# Sequence variants of a minibinder against 1,4-dihydroxy-2-naphthoyl-CoA hydrolase

The target is a bacterial 1,4-dihydroxy-2-naphthoyl-CoA hydrolase.

Target sequence: MNDYTRTIRLSDTDAAGVVYFASLLSICHEAYEASLEASGIDLKSFFRDSEVVIPIVHAEIDFFRPLYSGDRIIITLTTLQLKDTEFEITYQVGLVAPQSSLIAKAKTRHVAINPQTRQRTPLSESLMQWLKSTENSE

Starting binder sequence: NPFDSVRIDIDAEKRDGMWYVDVDVYEPEDFTGDYPDLDFYAAREAQERVPYGSYVSFVIRMHN

This is the structural model for those sequences.
């Protein structure tokens, strides 16, 4: 199972006890990192590469229902390669219990670039294999 | 403050019981910071424009 589960912490929430949308973006990034690692990608090398960085250039988050401290969530991601230098991740966020229902949806677009030249760089073979393994399976 | 030189334009509007937040991030010519950190920073800045507990549709665009 490649789903990511996580318990919402008090520090993820605002004064009303509801999760910040900025915190949810960060939590989705945790799911992305966990998926990369599960596929065999070494995260240290991946994020500390001096010749390739893969920034988020666009992000969308829709909250359909509030999340509160102590809620246990499950995040399912799917991916879509858009170009040889660019891909998209879609996140579906639901509650683990009492029953799974769609709480939020997020989408991020990622572009591989050389950080010195700021020019687009092709996605690596390992990353393309990860994209194929996480491609829309439903 | 590594992001002091970054321009962040935030537009927040309430429509039909939901807040729509558009964030446009413009990095300076010589900025070499990590893009993932910048988007998290920008999202944090934008969060302060929306009342606590709000339903939100949120978009970040990175301009280079």
């Amino acid at each position: 199972m490649n789903d990511y589960t996580r318990t919402i912490r008090l520090s993820d929430t605002d004064a009303a006890g509801v999760v910040y949308f900025a915190s949810l973006l960060s939590i989705c990034h945790e799911a992305y990192e966990a998926s990369l690692e599960a596929s065999g990608i070494d995260l240290k090398s991946f994020f500390r590469d001096s010749e390739v960085v893969i920034p988020i250039v666009h992000a969308e988050i829709d909250f359909f229902r509030p999340l509160y401290s102590g809620d246990r969530i499950i995040i399912t991601l799917t991916t879509l390669q858009l170009k040889d230098t660019e891909f998209e991740i879609t996140y579906q966020v639901g509650l683990v219990a009492p029953q799974s229902s769609l709480i939020a949806k997020a989408k991020t677009r990622h572009v591989a670039i050389n950080p010195q030249t700021r020019q687009r760089t092709p996605l690596s073979e390992s990353l393309m294999q990860w994209l194929k393994s996480t491609e829309n399976s439903e | 403050n590594p992001f002091d030189s970054v321009r962040i334009d935030i537009d927040a509007e309430k429509r039909d019981g939901m807040w729509y937040v558009d964030v446009d991030v413009y990095e300076p010519e010589d900025f070499t910071g990590d893009y993932p950190d910048l988007d998290f920073y920008a999202a944090r800045e934008a969060q302060e424009r929306v009342p606590y507990g709000s339903y939100v549709s949120f978009v970040i665009r990175m301009h280079n």

All structures and outcomes here are computational predictions, and binding has not been measured.

(1) The binder mutant p.Glu29Ser + p.Arg44Phe ranks lower than the starting design, which remains the running best. Originally, loop residue Glu29 only grazes target Arg118, and helix residue Arg44 only grazes target Ala22. The mutant cannot be placed reliably on the target, and these marginal contacts do not explain why.

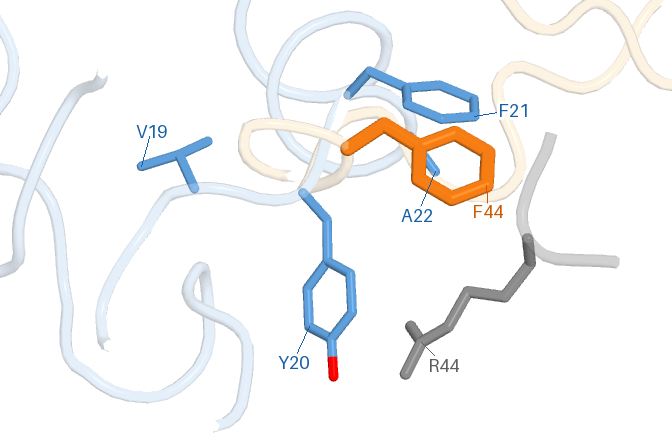
Replacement p.Arg44Phe, overlaid on the earlier pose near target Val19, Tyr20, Phe21 and Ala22, with the old side chain gray, the new one orange and target residues blue. Each close-up shows one of several predicted models, with close polar atoms joined by dashes; the discussion ignores those that don't recur across predictions.

(2) Computed binding goes down with p.Gln47Asp + p.Ile60Lys, and neither replacement is kept. In the running best, Gln47 lies against target Tyr20 and Phe21 and hydrogen-bonds to the latter's backbone, while binder Ile60 pairs backbone to backbone with target Ala59. The mutant's position is uncertain. Aspartate lacks glutamine's reach and amide donor, and lysine puts a charge on the pairing strand, so either could be responsible.

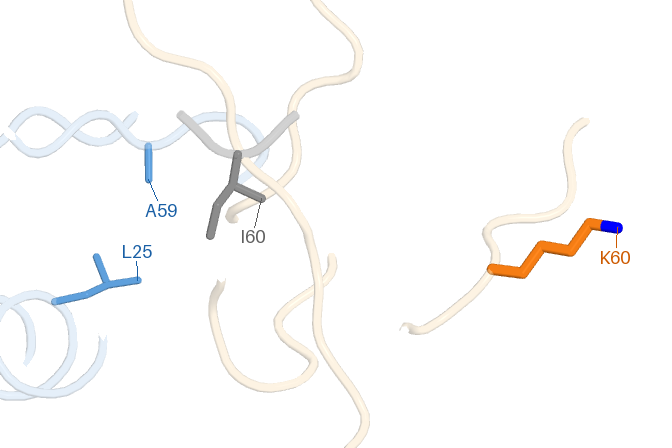
Replacement p.Ile60Lys, overlaid on the earlier pose, with target Leu25 and Ala59.

(3) The single replacement p.Tyr52Pro is expected to help and gives a new running best. In this binder loop, tyrosine rests against target Asp14 and Ala15, whereas proline meets only Asp14. Binder Asp39 also loses its contact with target Ile56. The contacts do not explain the gain, although proline may stiffen the loop in a suitable shape.

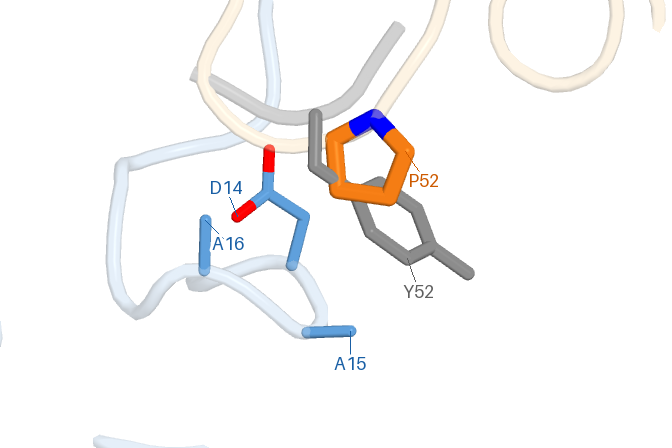
Replacement p.Tyr52Pro beside target Asp14, Ala15 and Ala16.

(4) Mutant p.Val59Phe ranks lower, so valine stays. Val59 sits on the binder's pairing strand against target His58, and with phenylalanine there the complex has no dependable predicted arrangement. A small, β-branched side chain suits a strand, and the larger ring may be hard to fit alongside the target.

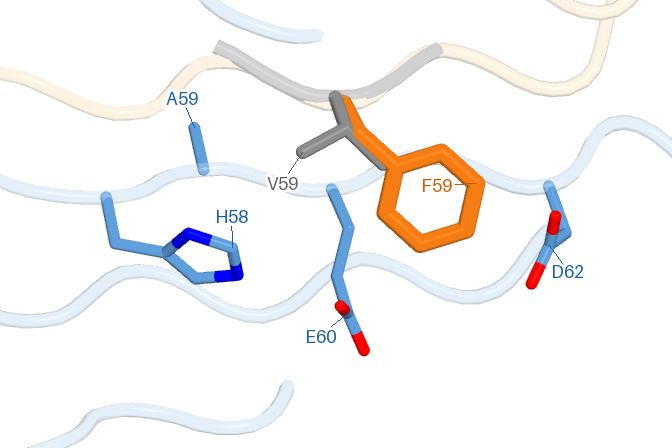
Replacement p.Val59Phe with target His58, Ala59, Glu60 and Asp62.

(5) On its own, p.Gln47Tyr is expected to hurt and is not retained. From the binder helix, Gln47 contacts target Tyr20 and Phe21 and now hydrogen-bonds to the backbone of both Phe21 and Ala22. No reliable binding mode emerges with tyrosine. The likely reason is that a bulky ring cannot reproduce the amide's fit against this stretch of target backbone.

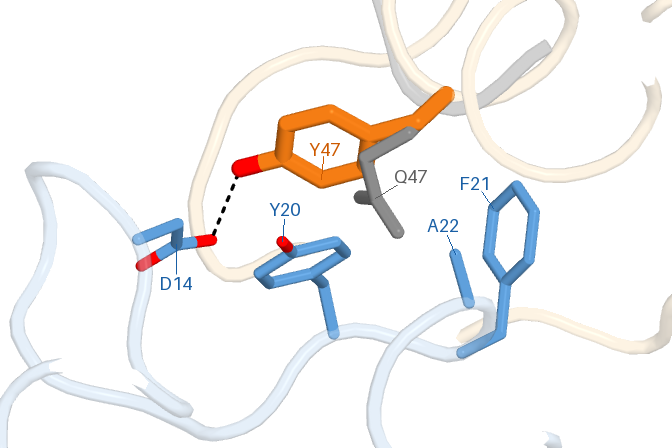
Replacement p.Gln47Tyr with target Asp14, Tyr20, Phe21 and Ala22.

(6) With p.Pro36Asp + p.Arg44Trp, computed binding goes up sharply, and both helix replacements are carried forward. Arg44 contacts target Tyr20, while Trp44 covers both Tyr20 and Ala22, plausibly because its broad ring suits these aromatic and aliphatic surfaces. Binder Pro36 has no stable contact, and Asp36 only brushes target Phe47, Ile54 and Pro55. Elsewhere, the binder's Pro28 backbone gains a hydrogen bond to target Arg118, and its Asp39 regains target Ile56. Neither replacement can be credited alone, and mutant 1 shows that an aromatic residue at binder position 44 does not guarantee a gain.

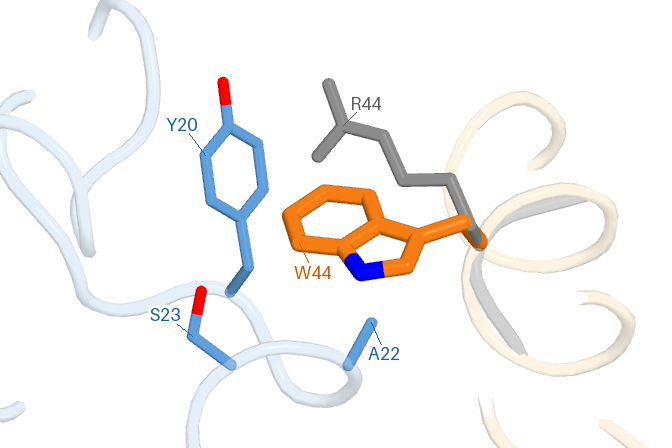
Replacement p.Arg44Trp with target Tyr20, Ala22 and Ser23.

(7) The pair p.Phe58Tyr + p.Ile60Asn ranks far lower and is discarded. Binder Phe58 lies against target Phe21 and Ile61, binder Ile60 lies against target Ala59, and both make backbone hydrogen bonds to the target strand. The mutant's contacts cannot be assigned with confidence. Both replacements bring polar groups to a nonpolar surface, where burying them is probably costly.

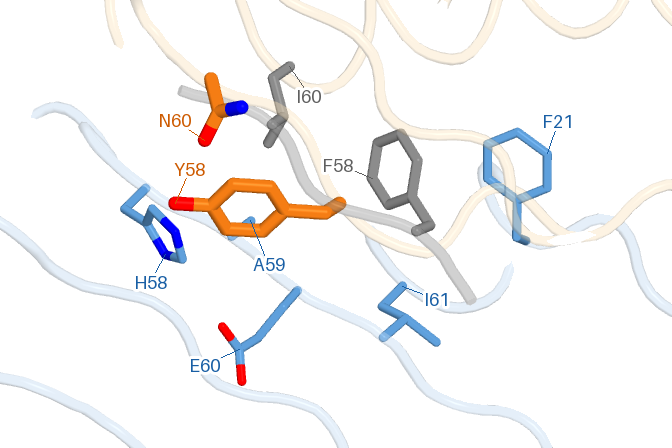
Replacements p.Phe58Tyr + p.Ile60Asn, overlaid on the earlier pose, with target Phe21 and His58 through Ile61.

(8) Computed binding is essentially unchanged by p.Met62Ile, and the running best keeps methionine. Either strand residue touches target Val57 and pairs with its backbone, suggesting that the position accepts different hydrophobic shapes. A backbone hydrogen bond from binder Phe31 to target Arg118 disappears without evident cost.

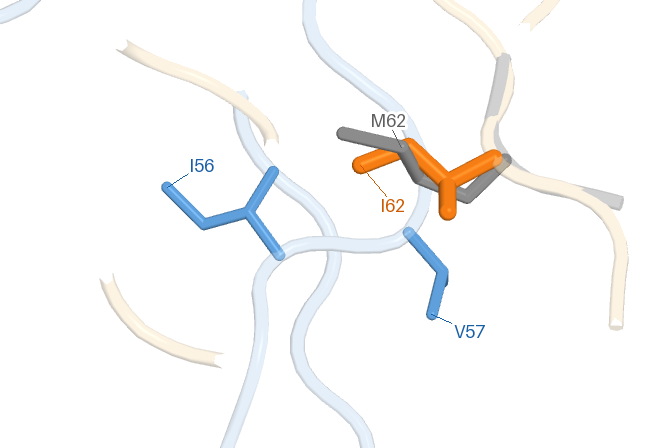
Replacement p.Met62Ile beside target Ile56 and Val57.

(9) Mutant p.Tyr55Pro + p.Phe58Val ranks higher and becomes the running best. In the binder loop, Tyr55 rests on target Pro66, whereas Pro55 only skims target Phe63 and Phe64. On the strand, Val58 keeps the contact with target Phe21 and the backbone bond to Ile61, but not the packing against Ile61. Binder Pro52 exchanges a contact it had by now with target Ala15 for Val18 and Tyr20, and binder Gly53 loses its backbone bond to target Asp14. A resettled loop or valine's preference for strands could underlie the gain.

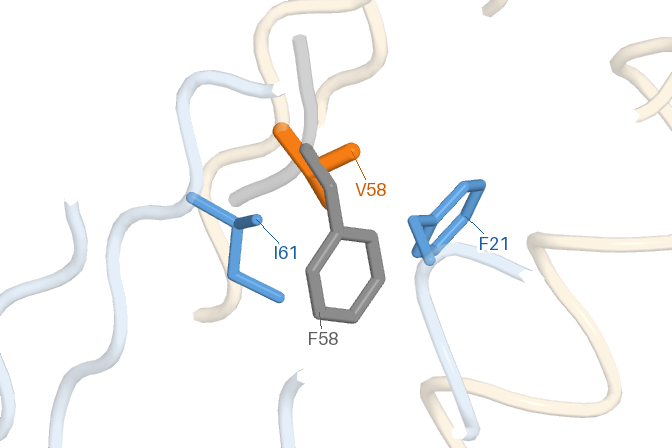
Replacement p.Phe58Val with target Phe21 and Ile61.

(10) Together, p.Val58Phe + p.Met62Phe are expected to hurt, leaving the running best unchanged. Both strand positions keep their backbone bonds and add packing, Phe58 with target Ile61 and Phe62 with target Ile56. In the binder helix, however, Tyr35 loses target Val53 and Ala46 loses target Phe21. Extra bulk on the strand may unseat the helix, though the two replacements are not separated here.

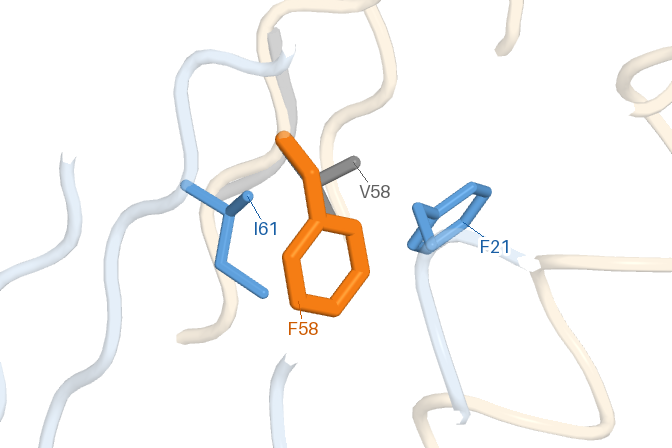
Replacement p.Val58Phe with target Phe21 and Ile61.

(11) Mutant p.Phe31Arg + p.Tyr35Phe ranks about level with the running best and is not adopted. Binder loop position 31 hardly reaches target Arg118 with either side chain. In the helix, Phe35 retains tyrosine's contacts with target Val53 and Pro55, but loses those with Ile113 and Arg118, including the hydrogen bond to Arg118. New contacts of binder Met18 with target Phe64 and binder Val59 with target Glu60 may compensate, or the hydroxyl may simply matter little.

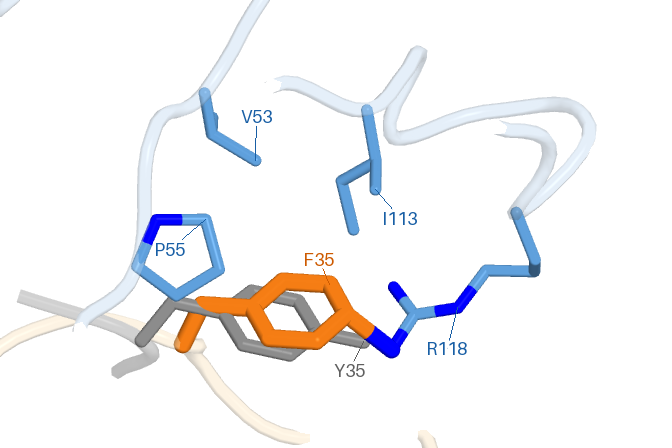
Replacement p.Tyr35Phe with target Val53, Pro55, Ile113 and Arg118.

(12) For p.Asp39Phe + p.Met62Phe, computed binding goes up, and both replacements enter the running best. Helix residue Asp39 touches only target Ile56, while Phe39 spans Ile56 and Ala59. Binder Phe62 engages target Val57 just as methionine does. The binder's Val58 and Val59 gain contacts with target Ile61 and Glu60, respectively, while its Glu29 and Ala43 lose theirs with target Arg118 and Ala22. Exchanging a charge for a ring on a hydrophobic patch is a plausible source of the gain, but p.Asp39Phe is not tested alone.

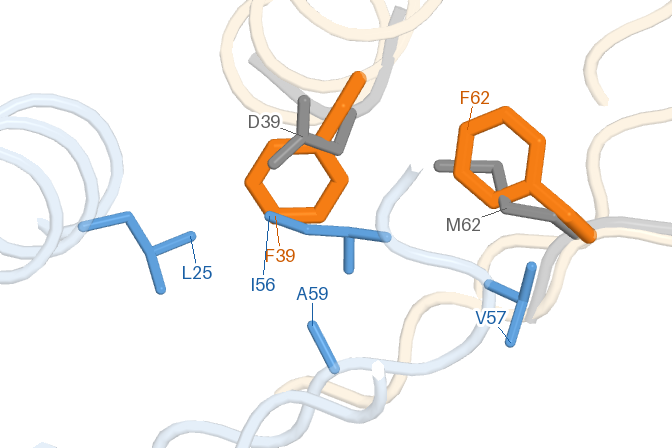
Replacements p.Asp39Phe + p.Met62Phe with target Leu25, Ile56, Val57 and Ala59.

(13) The helix replacements p.Ala46Glu + p.Gln47Phe are expected to hurt severely and are dropped. Glu46 keeps alanine's contact with target Phe21, and both new residues form backbone hydrogen bonds to target Tyr20. However, Phe47 lies against target Asp14 and Tyr20, giving up glutamine's packing with Phe21 and its bonds to the Phe21 and Ala22 backbone. Binder Phe40, Val50 and Pro52 also lose target Leu25, Phe21 and Val18, respectively. Loss of the amide would fit mutants 2 and 5, and a charge beside target Phe21 may add to the penalty.

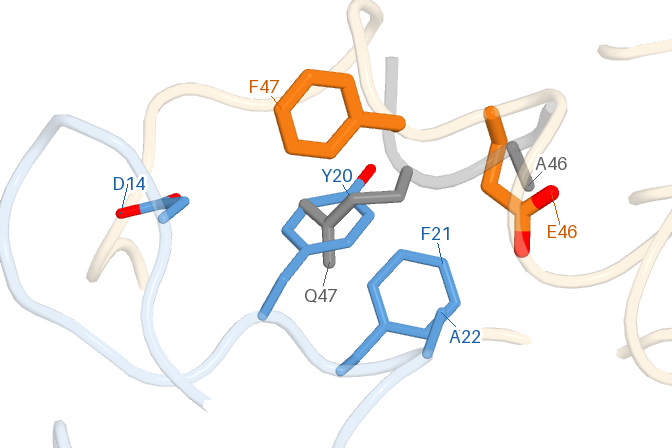
Replacements p.Ala46Glu + p.Gln47Phe with target Asp14, Tyr20, Phe21 and Ala22.

(14) Replacement p.Glu29Asp makes little difference to computed binding, and the running best stands. Loop residue Glu29 scarcely meets target Arg118, whereas Asp29 forms a backbone hydrogen bond with it. The charge is conserved, and the extra bond may offer little over bonding to water.

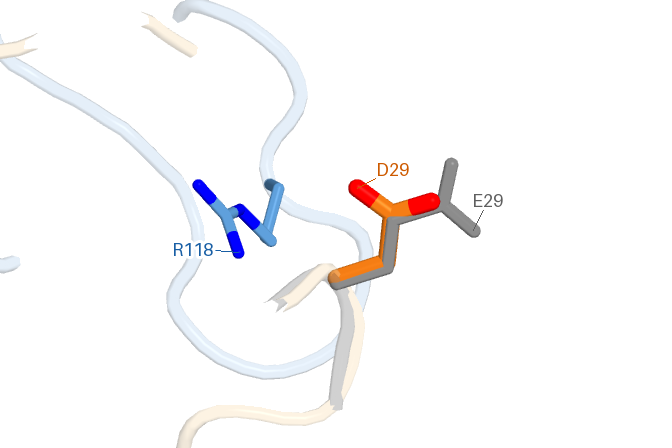
Replacement p.Glu29Asp beside target Arg118.

(15) A lower rank follows p.Pro28Trp + p.Phe31Glu, so neither is kept. Both binder loop positions make only glancing contact with target Arg118, before and after. The salt bridge from binder Glu27 to that arginine is lost, perhaps because the replacements alter the loop's shape. Whether the lost bridge itself causes the decline is unclear.

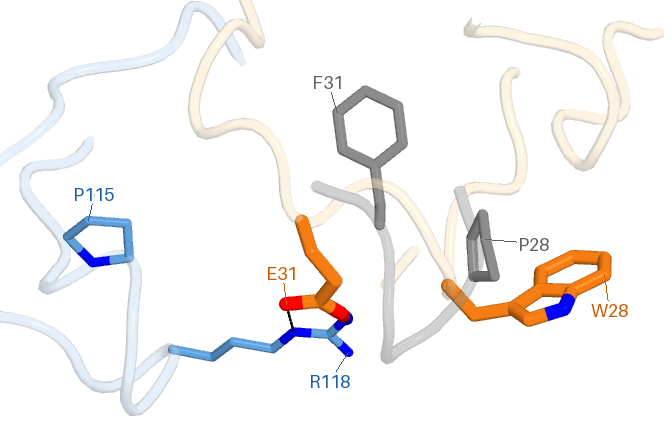
Replacements p.Pro28Trp + p.Phe31Glu with target Pro115 and Arg118.

(16) The combination p.Ser57Ile + p.Ile60Leu is expected to be roughly neutral and is not carried forward. On the binder strand, Ile57 trades serine's hydrogen bond to target Asp62 for packing, while Leu60 keeps the backbone bond to target Ala59 and also rests against it. Binder Phe31 gains a backbone bond to target Arg118, and binder Phe40 loses target Leu25. The binder's Glu27 salt bridge disappears here too, so losing it need not lower the rank.

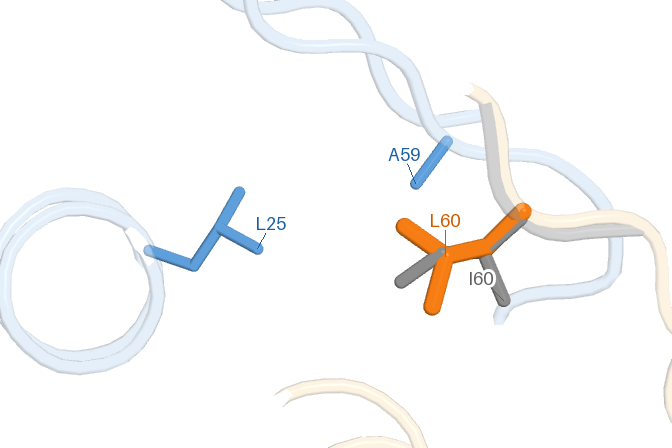
Replacement p.Ile60Leu with target Leu25 and Ala59.

(17) Computed binding goes down for p.Phe39Trp + p.Phe40Gln, and both phenylalanines stay. In the running best's helix, Phe39 contacts target Ile56 and Ala59, and Phe40 covers target Leu25, Ser26 and His29. Trp39 keeps Ile56 and takes over Leu25 and His29 but leaves Ala59, while Gln40 merely brushes Ser26. One large ring apparently cannot do the work of two neighboring ones.

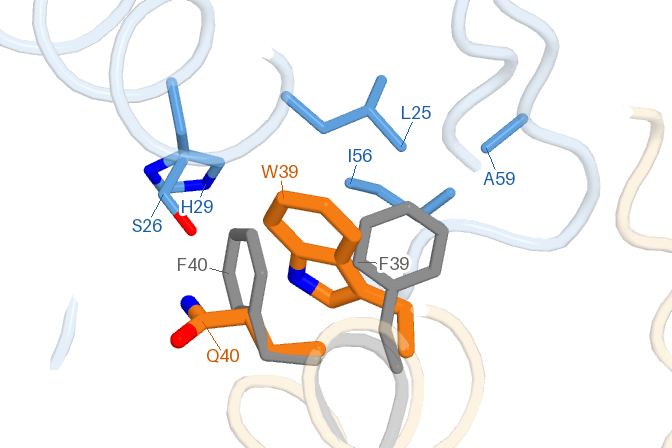
Replacements p.Phe39Trp + p.Phe40Gln with target Leu25, Ser26, His29, Ile56 and Ala59.

(18) Mutant p.Phe39His + p.Val50Phe ranks lower and is set aside. Binder His39 keeps target Ile56 but exchanges Ala59 for Leu25, which binder Phe40 no longer reaches. In the loop, Phe50 touches target Phe21 as valine does, yet binder Ala46 and Val56 both lose that ring. Histidine's polarity, crowding around target Phe21, or both may account for the result.

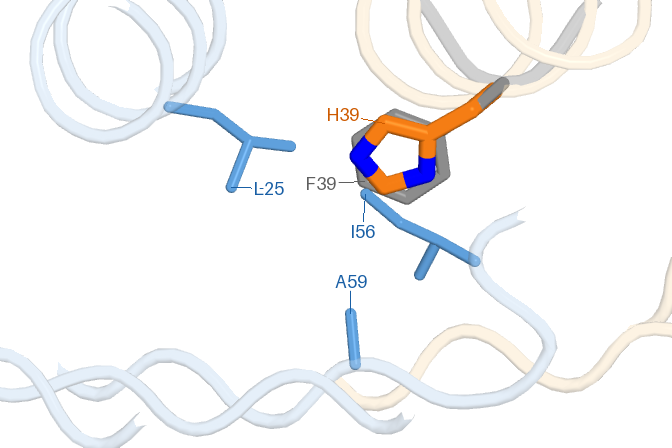
Replacement p.Phe39His with target Leu25, Ile56 and Ala59.

The best design overall is mutant 12, which carries p.Pro36Asp + p.Asp39Phe + p.Arg44Trp + p.Tyr52Pro + p.Tyr55Pro + p.Phe58Val + p.Met62Phe. It ranks far higher than the starting design, and its interface is predicted with confidence.

Final binder sequence: NPFDSVRIDIDAEKRDGMWYVDVDVYEPEDFTGDYDDLFFYAAWEAQERVPPGSPVSVVIRFHN

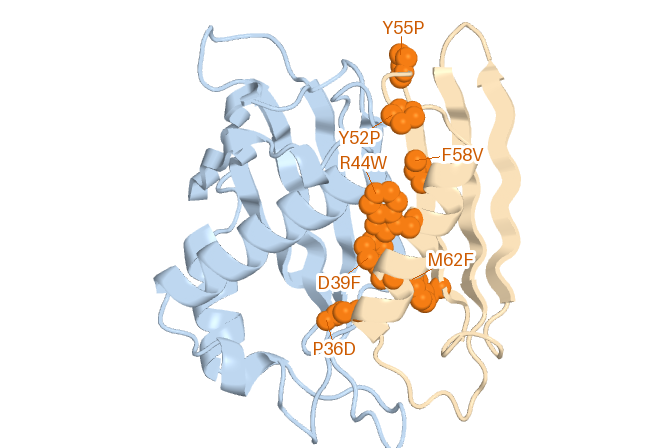
The final complex, with the target pale blue, the binder pale orange and side chains that differ from the start as orange spheres.

For this target, the predictions favor a binder that pairs a strand with the target's own and lays a helix beside it. Binder Val56, Val58, Ile60 and Phe62 make backbone hydrogen bonds to target Phe63, Ile61, Ala59 and Val57, respectively. Nonpolar side chains suit this binder strand, with valine at 58 and 59, isoleucine or leucine at 60, and more freedom of size at 62.

On the binder helix, the predictions favor glutamine at 47 for its bonds to the target backbone. They also favor phenylalanine at 39 against target Ile56 and Ala59, phenylalanine at 40 against target Leu25, Ser26 and His29, and tryptophan at 44 against target Tyr20 and Ala22, although these preferences come from paired replacements. Compact binder residues at 46, 50, 56 and 58 share target Phe21. Proline is favored at binder loop position 52 and possibly at 55, while individual bonds to target Arg118 appear less decisive.

The clearest things to avoid in the binder are removing Gln47 and placing a bulky ring at 59. Paired replacements also argue against polar residues at 39, 40, 58 and 60, charge or crowding around target Phe21, and tryptophan at 28 combined with glutamate at 31.